The target was an SCP2 domain-containing protein.

Target sequence: MPVFESTEKMYEVLGGLFTGLMNDEEVFEKALKANITILFNISEPNGQIWLDPKSQGVICGKADLKPDVTMELSGDTCHHFWLKNISLPVAIAKRKVKTKGPLPKVLKLLPLLKPAHEAYPEIAKANNLPL

Starting minibinder sequence: SSEYLVERLIDILEIMSQGEDENLEDVEVPIILEGVRVSQRNRDRLQRIGRKVKAKSIKVKKIVENGRKGVAVVFEMDGENLPFPVFEDD

Predicted structure:
Amino acid sequence: MPVFESTEKMYEVLGGLFTGLMNDEEVFEKALKANITILFNISEPNGQIWLDPKSQGVICGKADLKPDVTMELSGDTCHHFWLKNISLPVAIAKRKVKTKGPLPKVLKLLPLLKPAHEAYPEIAKANNLPL
Amino acid sequence: SSEYLVERLIDILEIMSQGEDENLEDVEVPIILEGVRVSQRNRDRLQRIGRKVKAKSIKVKKIVENGRKGVAVVFEMDGENLPFPVFEDD
């Protein structure tokens, strides 16, 4: 069974995670300076989550944007990634994540995600998701 | 072994860097090895990746986080050190 029972549930949980990340003033300032628009293109359930510091921060669903970096993964892989059960390099090697975009932007993105990794276990627990 | 993990990271970095243009200045990127052996072939591969991302240096090192052993390739870019790690138990 998929970790997220529906696209709406996935948006609630992951959208909340990313909104919290972008509300951190230090993270937001660094994200603006890096000027990286990220698309999480998720399957099972299907969904799109955008991180776009230039416009609105976090957008769940379709958006008229062009990503600098696209991350393609299942909802289950996304869940395990945010729990730190799998690292990005290993997820790519196991073909659980496909990244599109310039390598320099991907490398600069990774440290910005640390607060979300730290926050996600409590969010998952609060939503009765597997730990 | 750490040599296997480093080669695995290089394989992944090469996949992620497909379509990137190499830096035309042909500037050599210093590669610093900290407790990890890297073959000449794999050092040449890292050199190409470093030029593609315009790194000022690359460090390859053993790491330990929360008791988990692994390796990282660390790119120095724009005054920051950007680690790309893998752990033995991944």

All structures and changes in binding described here were computed predictions, not measurements.

The first trial introduced L9E into the binder's first helix. Per the model, binding moved sharply downward relative to the starting design. Binder Leu9 had rested against target Pro89, and with glutamate in its place the binder could not be reliably positioned on the target. A proline ring offers a nonpolar surface and nothing to offset a charge, which probably made it a poor neighbour for a carboxylate. The starting design remained the current lead.

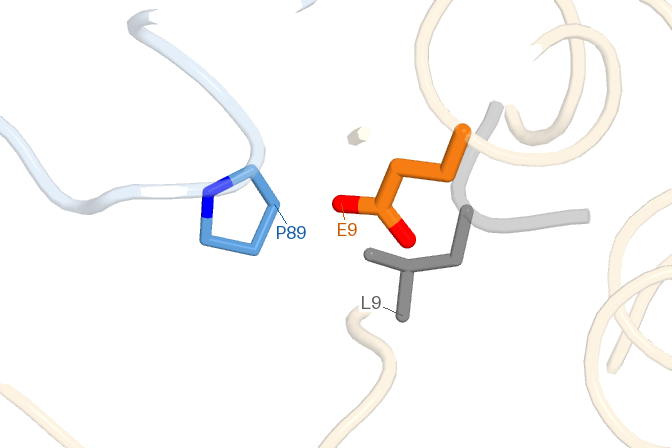
L9E laid onto the earlier design's pose beside target Pro89, with the old side chain in gray, the new one in orange and the target in blue. Dashes in these pictures mark polar contacts in a single prediction; the text counts only contacts that most of the models share.

F84M, in the binder's fourth strand, appeared in the prediction to have no real effect on binding. Methionine met the same target residues as phenylalanine had, Pro89, Leu107 and Leu110, although binder Leu13 lost contact with target Leu103 and binder Met16 with target Val106. A flexible hydrophobic side chain seemed able to stand in for the aromatic ring. The mutation was not kept.

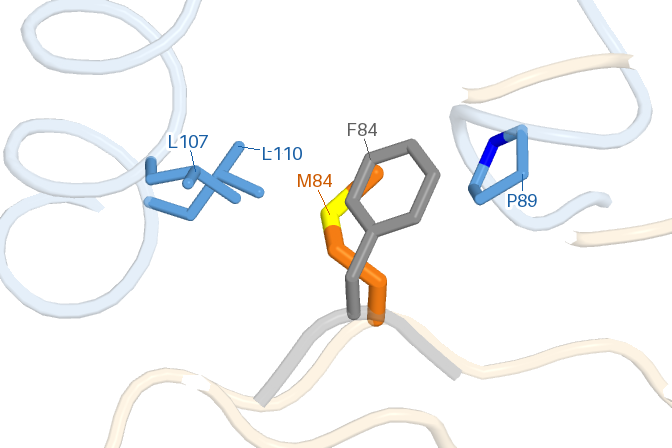
F84M with target Pro89, Leu107 and Leu110.

The predicted verdict on L82D, in the same strand, was a setback. Binder Leu82 had lain against target Leu107, Lys108 and Pro111. Aspartate retained only Pro111 and formed a salt bridge with target Lys114. Elsewhere, binder Met77 reached target Leu107 and Lys108, while binder Asp90 lost its hydrogen bond to target Ser87. The new ion pair apparently did not repay the lost hydrophobic packing, and leucine stayed.

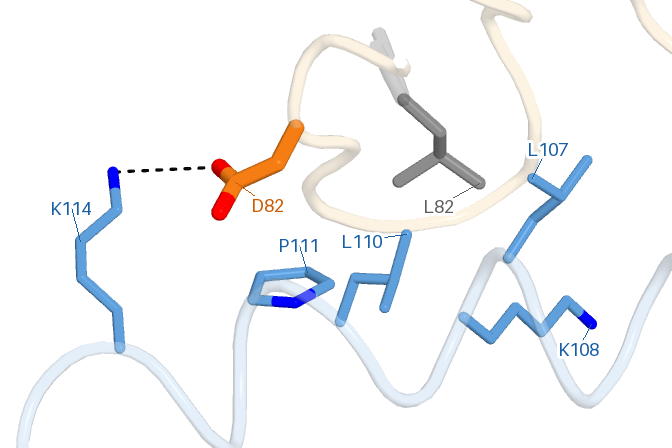
L82D with target Leu107, Lys108, Leu110, Pro111 and Lys114.

D90Y, at the binder's C-terminus, left the design an equally good binder in the model. Aspartate had made a hydrogen bond to target Ser87 and touched target Val90, whereas tyrosine kept only the Val90 contact. The hydrogen bond may have been worth little, as is common where water competes for the same groups. The current lead was unchanged.

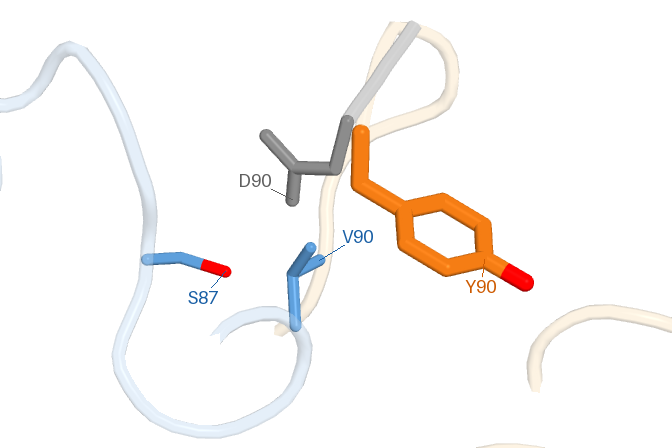
D90Y with target Ser87 and Val90.

The next trial, F84D, was computed to be a severe impairment. Binder Phe84 had covered target Pro89, Leu107 and Leu110, but the aspartate variant gave no trustworthy bound arrangement. Since methionine had been tolerated here, the likely requirement was nonpolar bulk, which a short, charged side chain could not supply. The mutation was discarded.

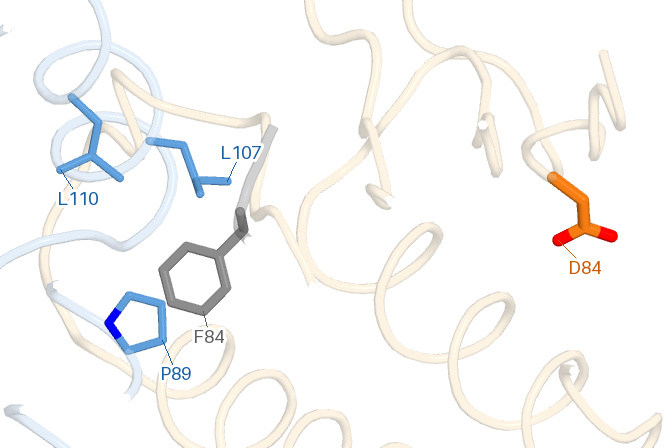
F84D laid onto the earlier design's pose, with target Pro89, Leu107 and Leu110.

Per the model, K69P in the binder's third strand probably did not alter affinity. Neither lysine nor proline made a persistent contact with the target. Proline can disturb a strand because it lacks a backbone amide hydrogen, but no such cost showed in the outcome. Lysine was retained.

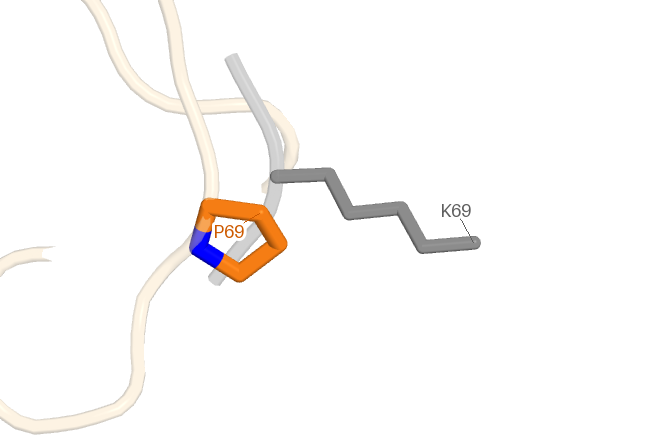
K69P, with no target residue near enough to be drawn.

After S17D, in the loop following the binder's first helix, modelled binding moved upward. Serine had sat against target Leu103, which aspartate only grazed. Binder Leu13 also lost its contact with that leucine, binder Glu20 lost its hydrogen bond to the leucine's backbone, and binder Phe84 parted from target Leu107. These losses did not explain the gain. The S17D variant became the current lead.

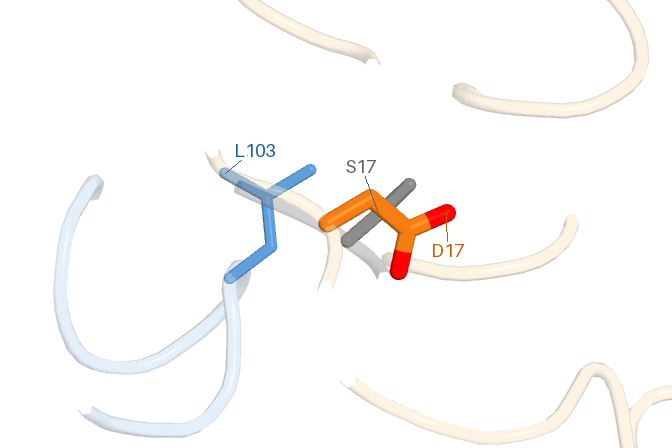
S17D with target Leu103.

Q18S, at the next loop position, appeared to make no difference to predicted binding. In the current lead, binder Gln18 formed a hydrogen bond to the backbone of target Thr99. The shorter serine gave this up and merely brushed target Gly101 and Pro102, which suggested that the bond was dispensable. The mutation was not carried forward.

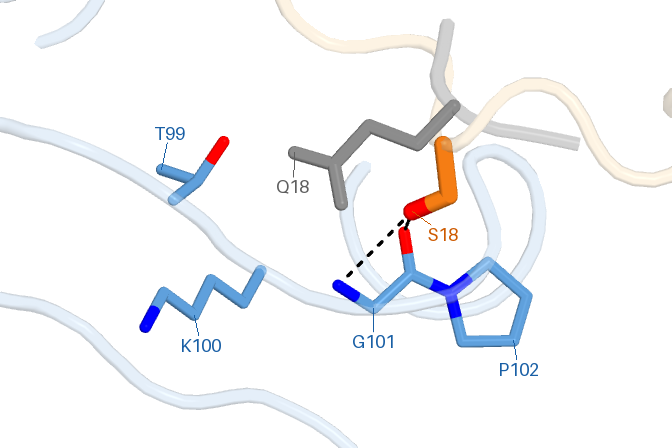
Q18S with target Thr99, Lys100, Gly101 and Pro102.

Q18E amounted to a neutral change in the model. Glutamate traded the hydrogen bond to target Thr99 for one to the backbone of target Gly101, and it lay against target Lys100. Taken with the serine variant, this implied that the position accepted several polar side chains without a clear preference. Glutamine stayed.

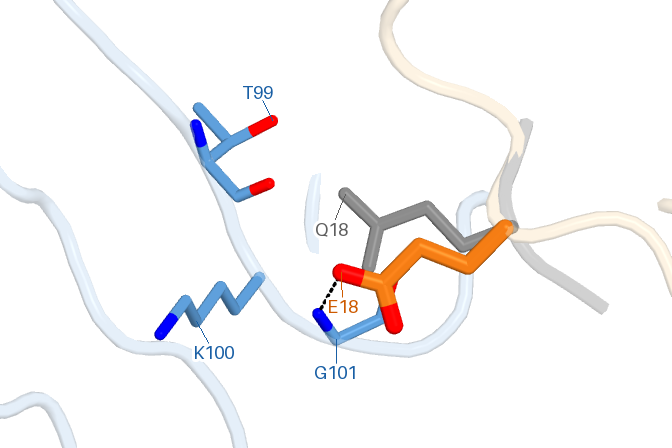
Q18E with target Thr99, Lys100 and Gly101.

L82I, in the fourth strand, left the design a stronger binder by prediction. Leucine had contacted target Leu107, Lys108 and Pro111; isoleucine kept Leu107 and Pro111 but exchanged Lys108 for Leu110. Branching closer to the backbone may have fitted the side chain more snugly to the nonpolar face of this target helix, a reading consistent with the poorer result for aspartate. L82I joined S17D in the current lead.

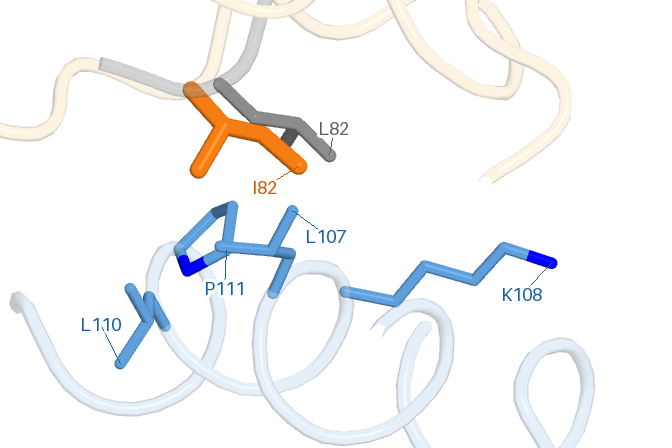
L82I with target Leu107, Lys108, Leu110 and Pro111.

K59V, in the binder's second strand, came out of the calculation as a probable wash. Valine generally suits a strand, but neither it nor the original lysine engaged the target in any lasting way, so there was presumably little to gain or lose. The mutation was set aside.

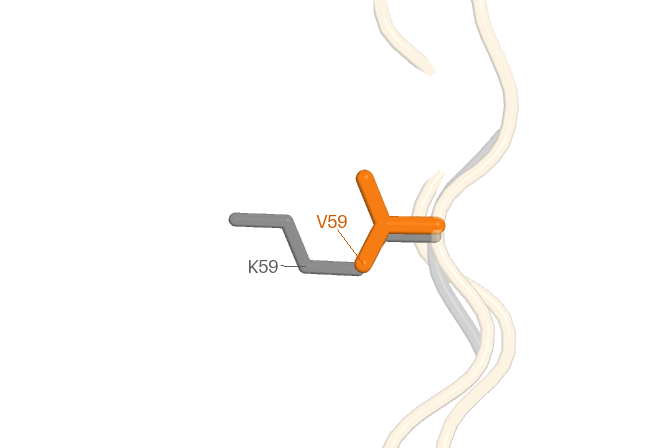
K59V, with no target residue close enough to show.

According to the model, P85R in the fourth strand probably left affinity where it was. Arginine, like proline, only skimmed target Ser87 and Pro89, while elsewhere binder Ile15 gained a contact with target Ile92. Although it adjoined binder Phe84, this position tolerated a charge, perhaps because neighbouring side chains in a strand tend to point in opposite directions. Proline was kept.

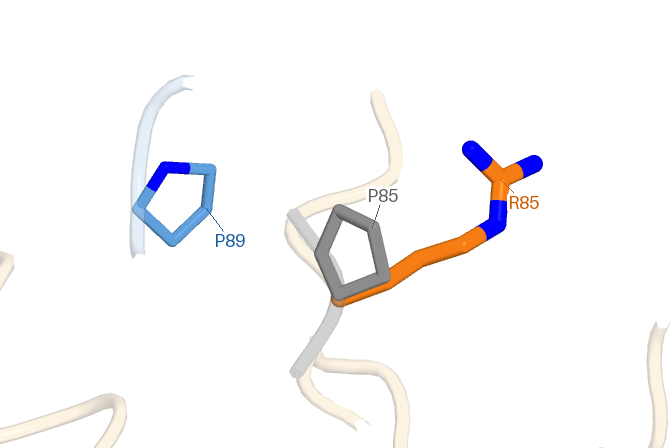
P85R with target Pro89.

With E80D, earlier in that strand, computed binding moved neither up nor down. Binder Glu80 had formed a salt bridge with target Lys30, which aspartate, shorter by a methylene group, scarcely reached. The ion pair therefore seemed to contribute little, and the current lead stood.

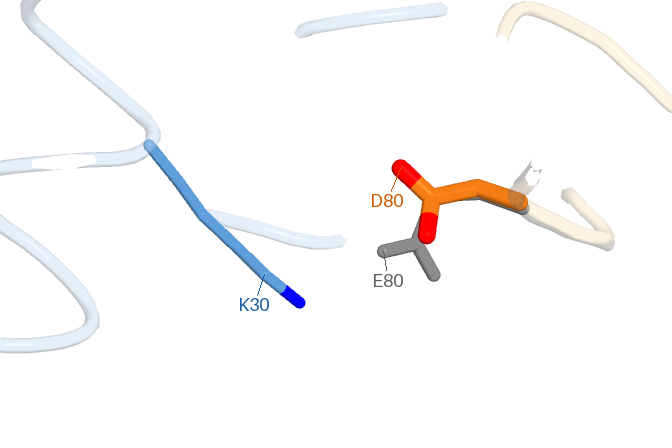
E80D with target Lys30.

V74I, in the third strand, appeared to have no effect on modelled binding. Its neighbour, binder Phe75, faced target Leu107, but neither valine nor isoleucine at position 74 held a contact with the target. The added carbon presumably lay outside the interface, and the mutation was not adopted.

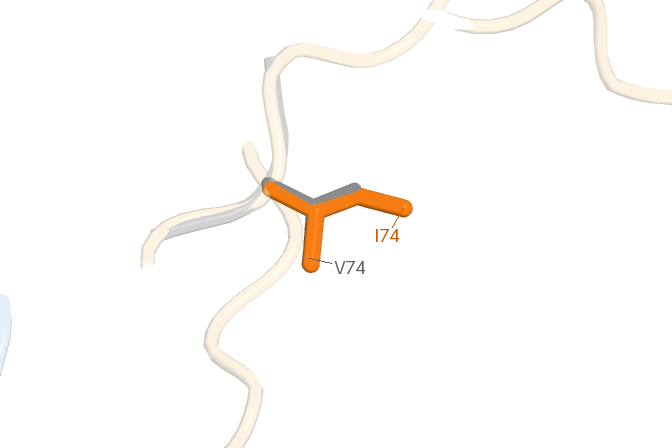
V74I, with no target residue within drawing distance.

For D21Q, in the loop after the first helix, the prediction was a neutral change. Binder Asp21 had made only glancing contact with target Pro102, and glutamine had no consistent partner. Neither that contact nor the negative charge seemed important. The current lead kept its aspartate.

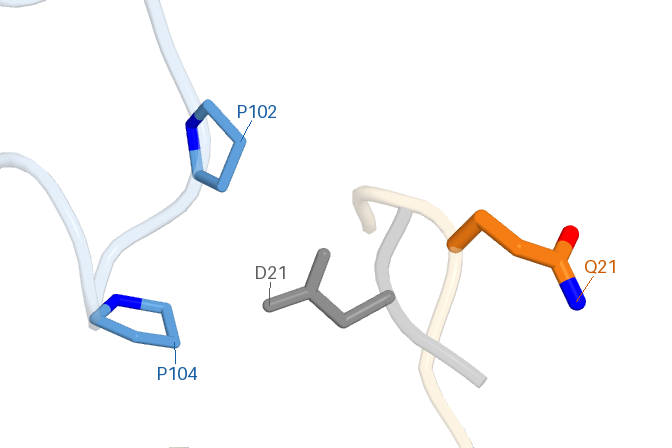
D21Q with target Pro102 and Pro104.

D21E left a binder expected to be about as good as the current lead. Glutamate preserved the charge on a longer side chain, yet it too lost the faint contact with target Pro102. Both substitutions thus pointed to a peripheral role for binder position 21, and this one was also dropped.

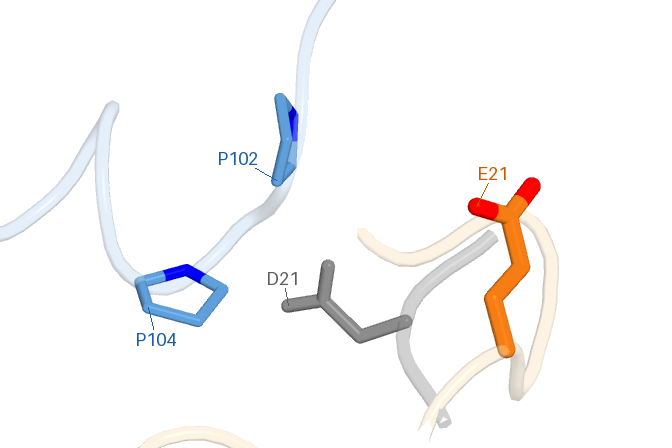
D21E with target Pro102 and Pro104.

K52I, in the binder's second helix, was a probable wash for predicted binding. Lysine and isoleucine each came just within reach of target Pro104. A hydrophobic side chain helps mainly when it buries surface, and this one probably sat too far out to do so. Lysine remained.

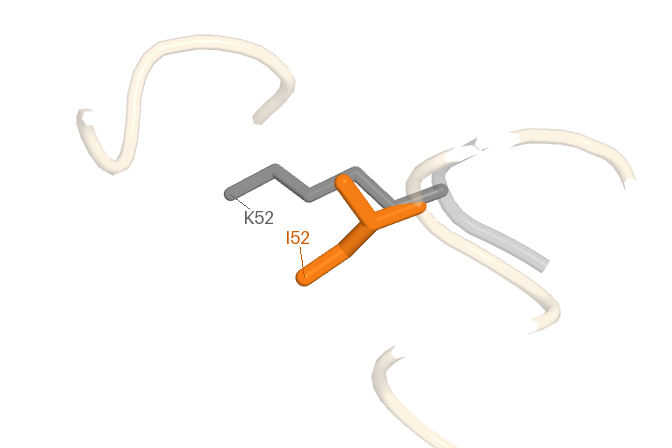
K52I, with no target residue near enough to be drawn.

Per the model, V86L in the fourth strand probably boosted affinity. In the current lead, binder Val86 touched target Val90 only lightly, and leucine did the same. The longer side chain may have shielded this nonpolar edge more effectively, but the contacts themselves did not account for the improvement. V86L was carried forward with S17D and L82I.

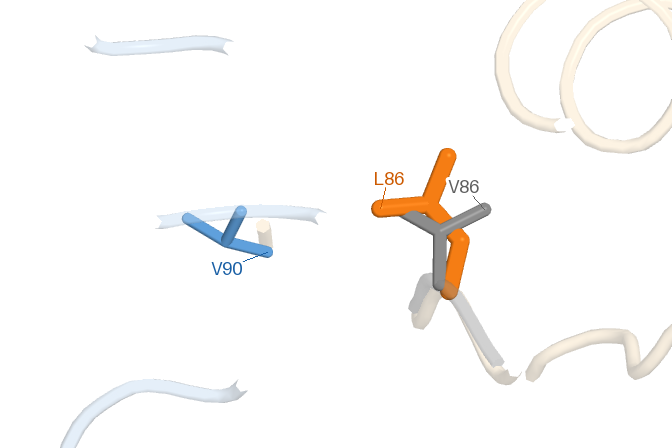
V86L with target Val90.

After I12E, in the first helix, predicted binding moved downward relative to the current lead. Glutamate occupied the same patch as isoleucine, formed by target Pro89, Ile92 and Ala93. Around it, binder Leu13 regained target Leu103, and the backbone of binder Ile15 formed a hydrogen bond with target Lys100. Binder Met16 exchanged target Leu103 for Thr99, and binder Gln18 lost its hydrogen bond to that threonine's backbone. The likely cost was stripping water from a carboxylate to hold it against nonpolar residues, although the surrounding shifts may have contributed. The mutation was rejected.

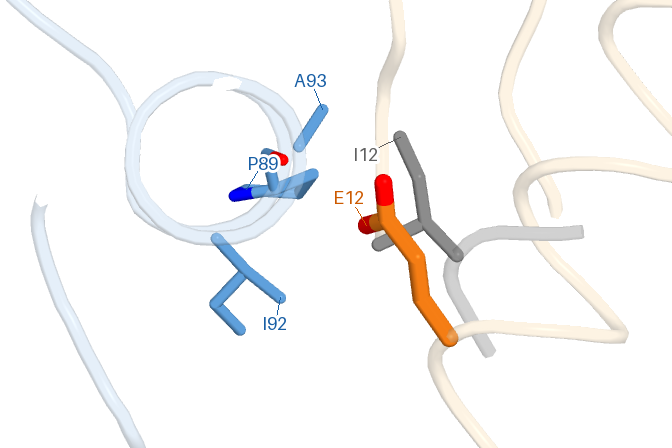
I12E with target Pro89, Ile92 and Ala93.

The best design overall was S17D+L82I+V86L. It was predicted to bind far better than the starting design, and its interface was modelled with confidence.

Final sequence: SSEYLVERLIDILEIMDQGEDENLEDVEVPIILEGVRVSQRNRDRLQRIGRKVKAKSIKVKKIVENGRKGVAVVFEMDGENIPFPLFEDD

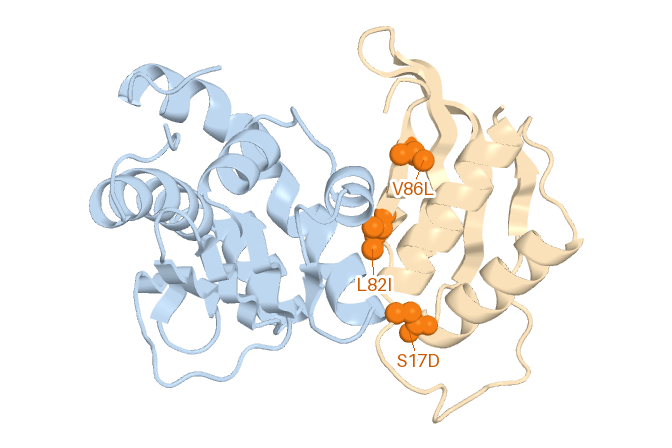
The whole final complex, with the target in pale blue, the binder in pale orange and the side chains of S17D+L82I+V86L as orange spheres.

The predictions favored a binder that covered the target's nonpolar helical surface with hydrophobic side chains. In the best design, binder Leu9, Ile12, Ile15 and Phe84 lay over the patch made by target Pro89, Ile92 and Ala93, and binder Met16 bridged from target Ile92 to Leu103 and Val106. Binder Val53, Phe75, Met77 and Ile82 surrounded target Leu107 and together spanned the target helix from Leu103 to Pro111. Among the binder positions tested, the preferences were leucine at 9, isoleucine at 12 and 82, a large nonpolar residue such as phenylalanine or methionine at 84, leucine at 86 and aspartate at 17, the last two for reasons the contacts left open.

The polar contacts that were altered at binder positions 18, 80 and 90 seemed to matter little, while the salt bridge from binder Asp78 to target Lys108 went untested. Mutations at positions out of contact with the target brought no predicted benefit. What the predictions most consistently advised against was an acidic side chain at binder position 9, 12, 82 or 84, even where it preserved the old contacts or gained a salt bridge.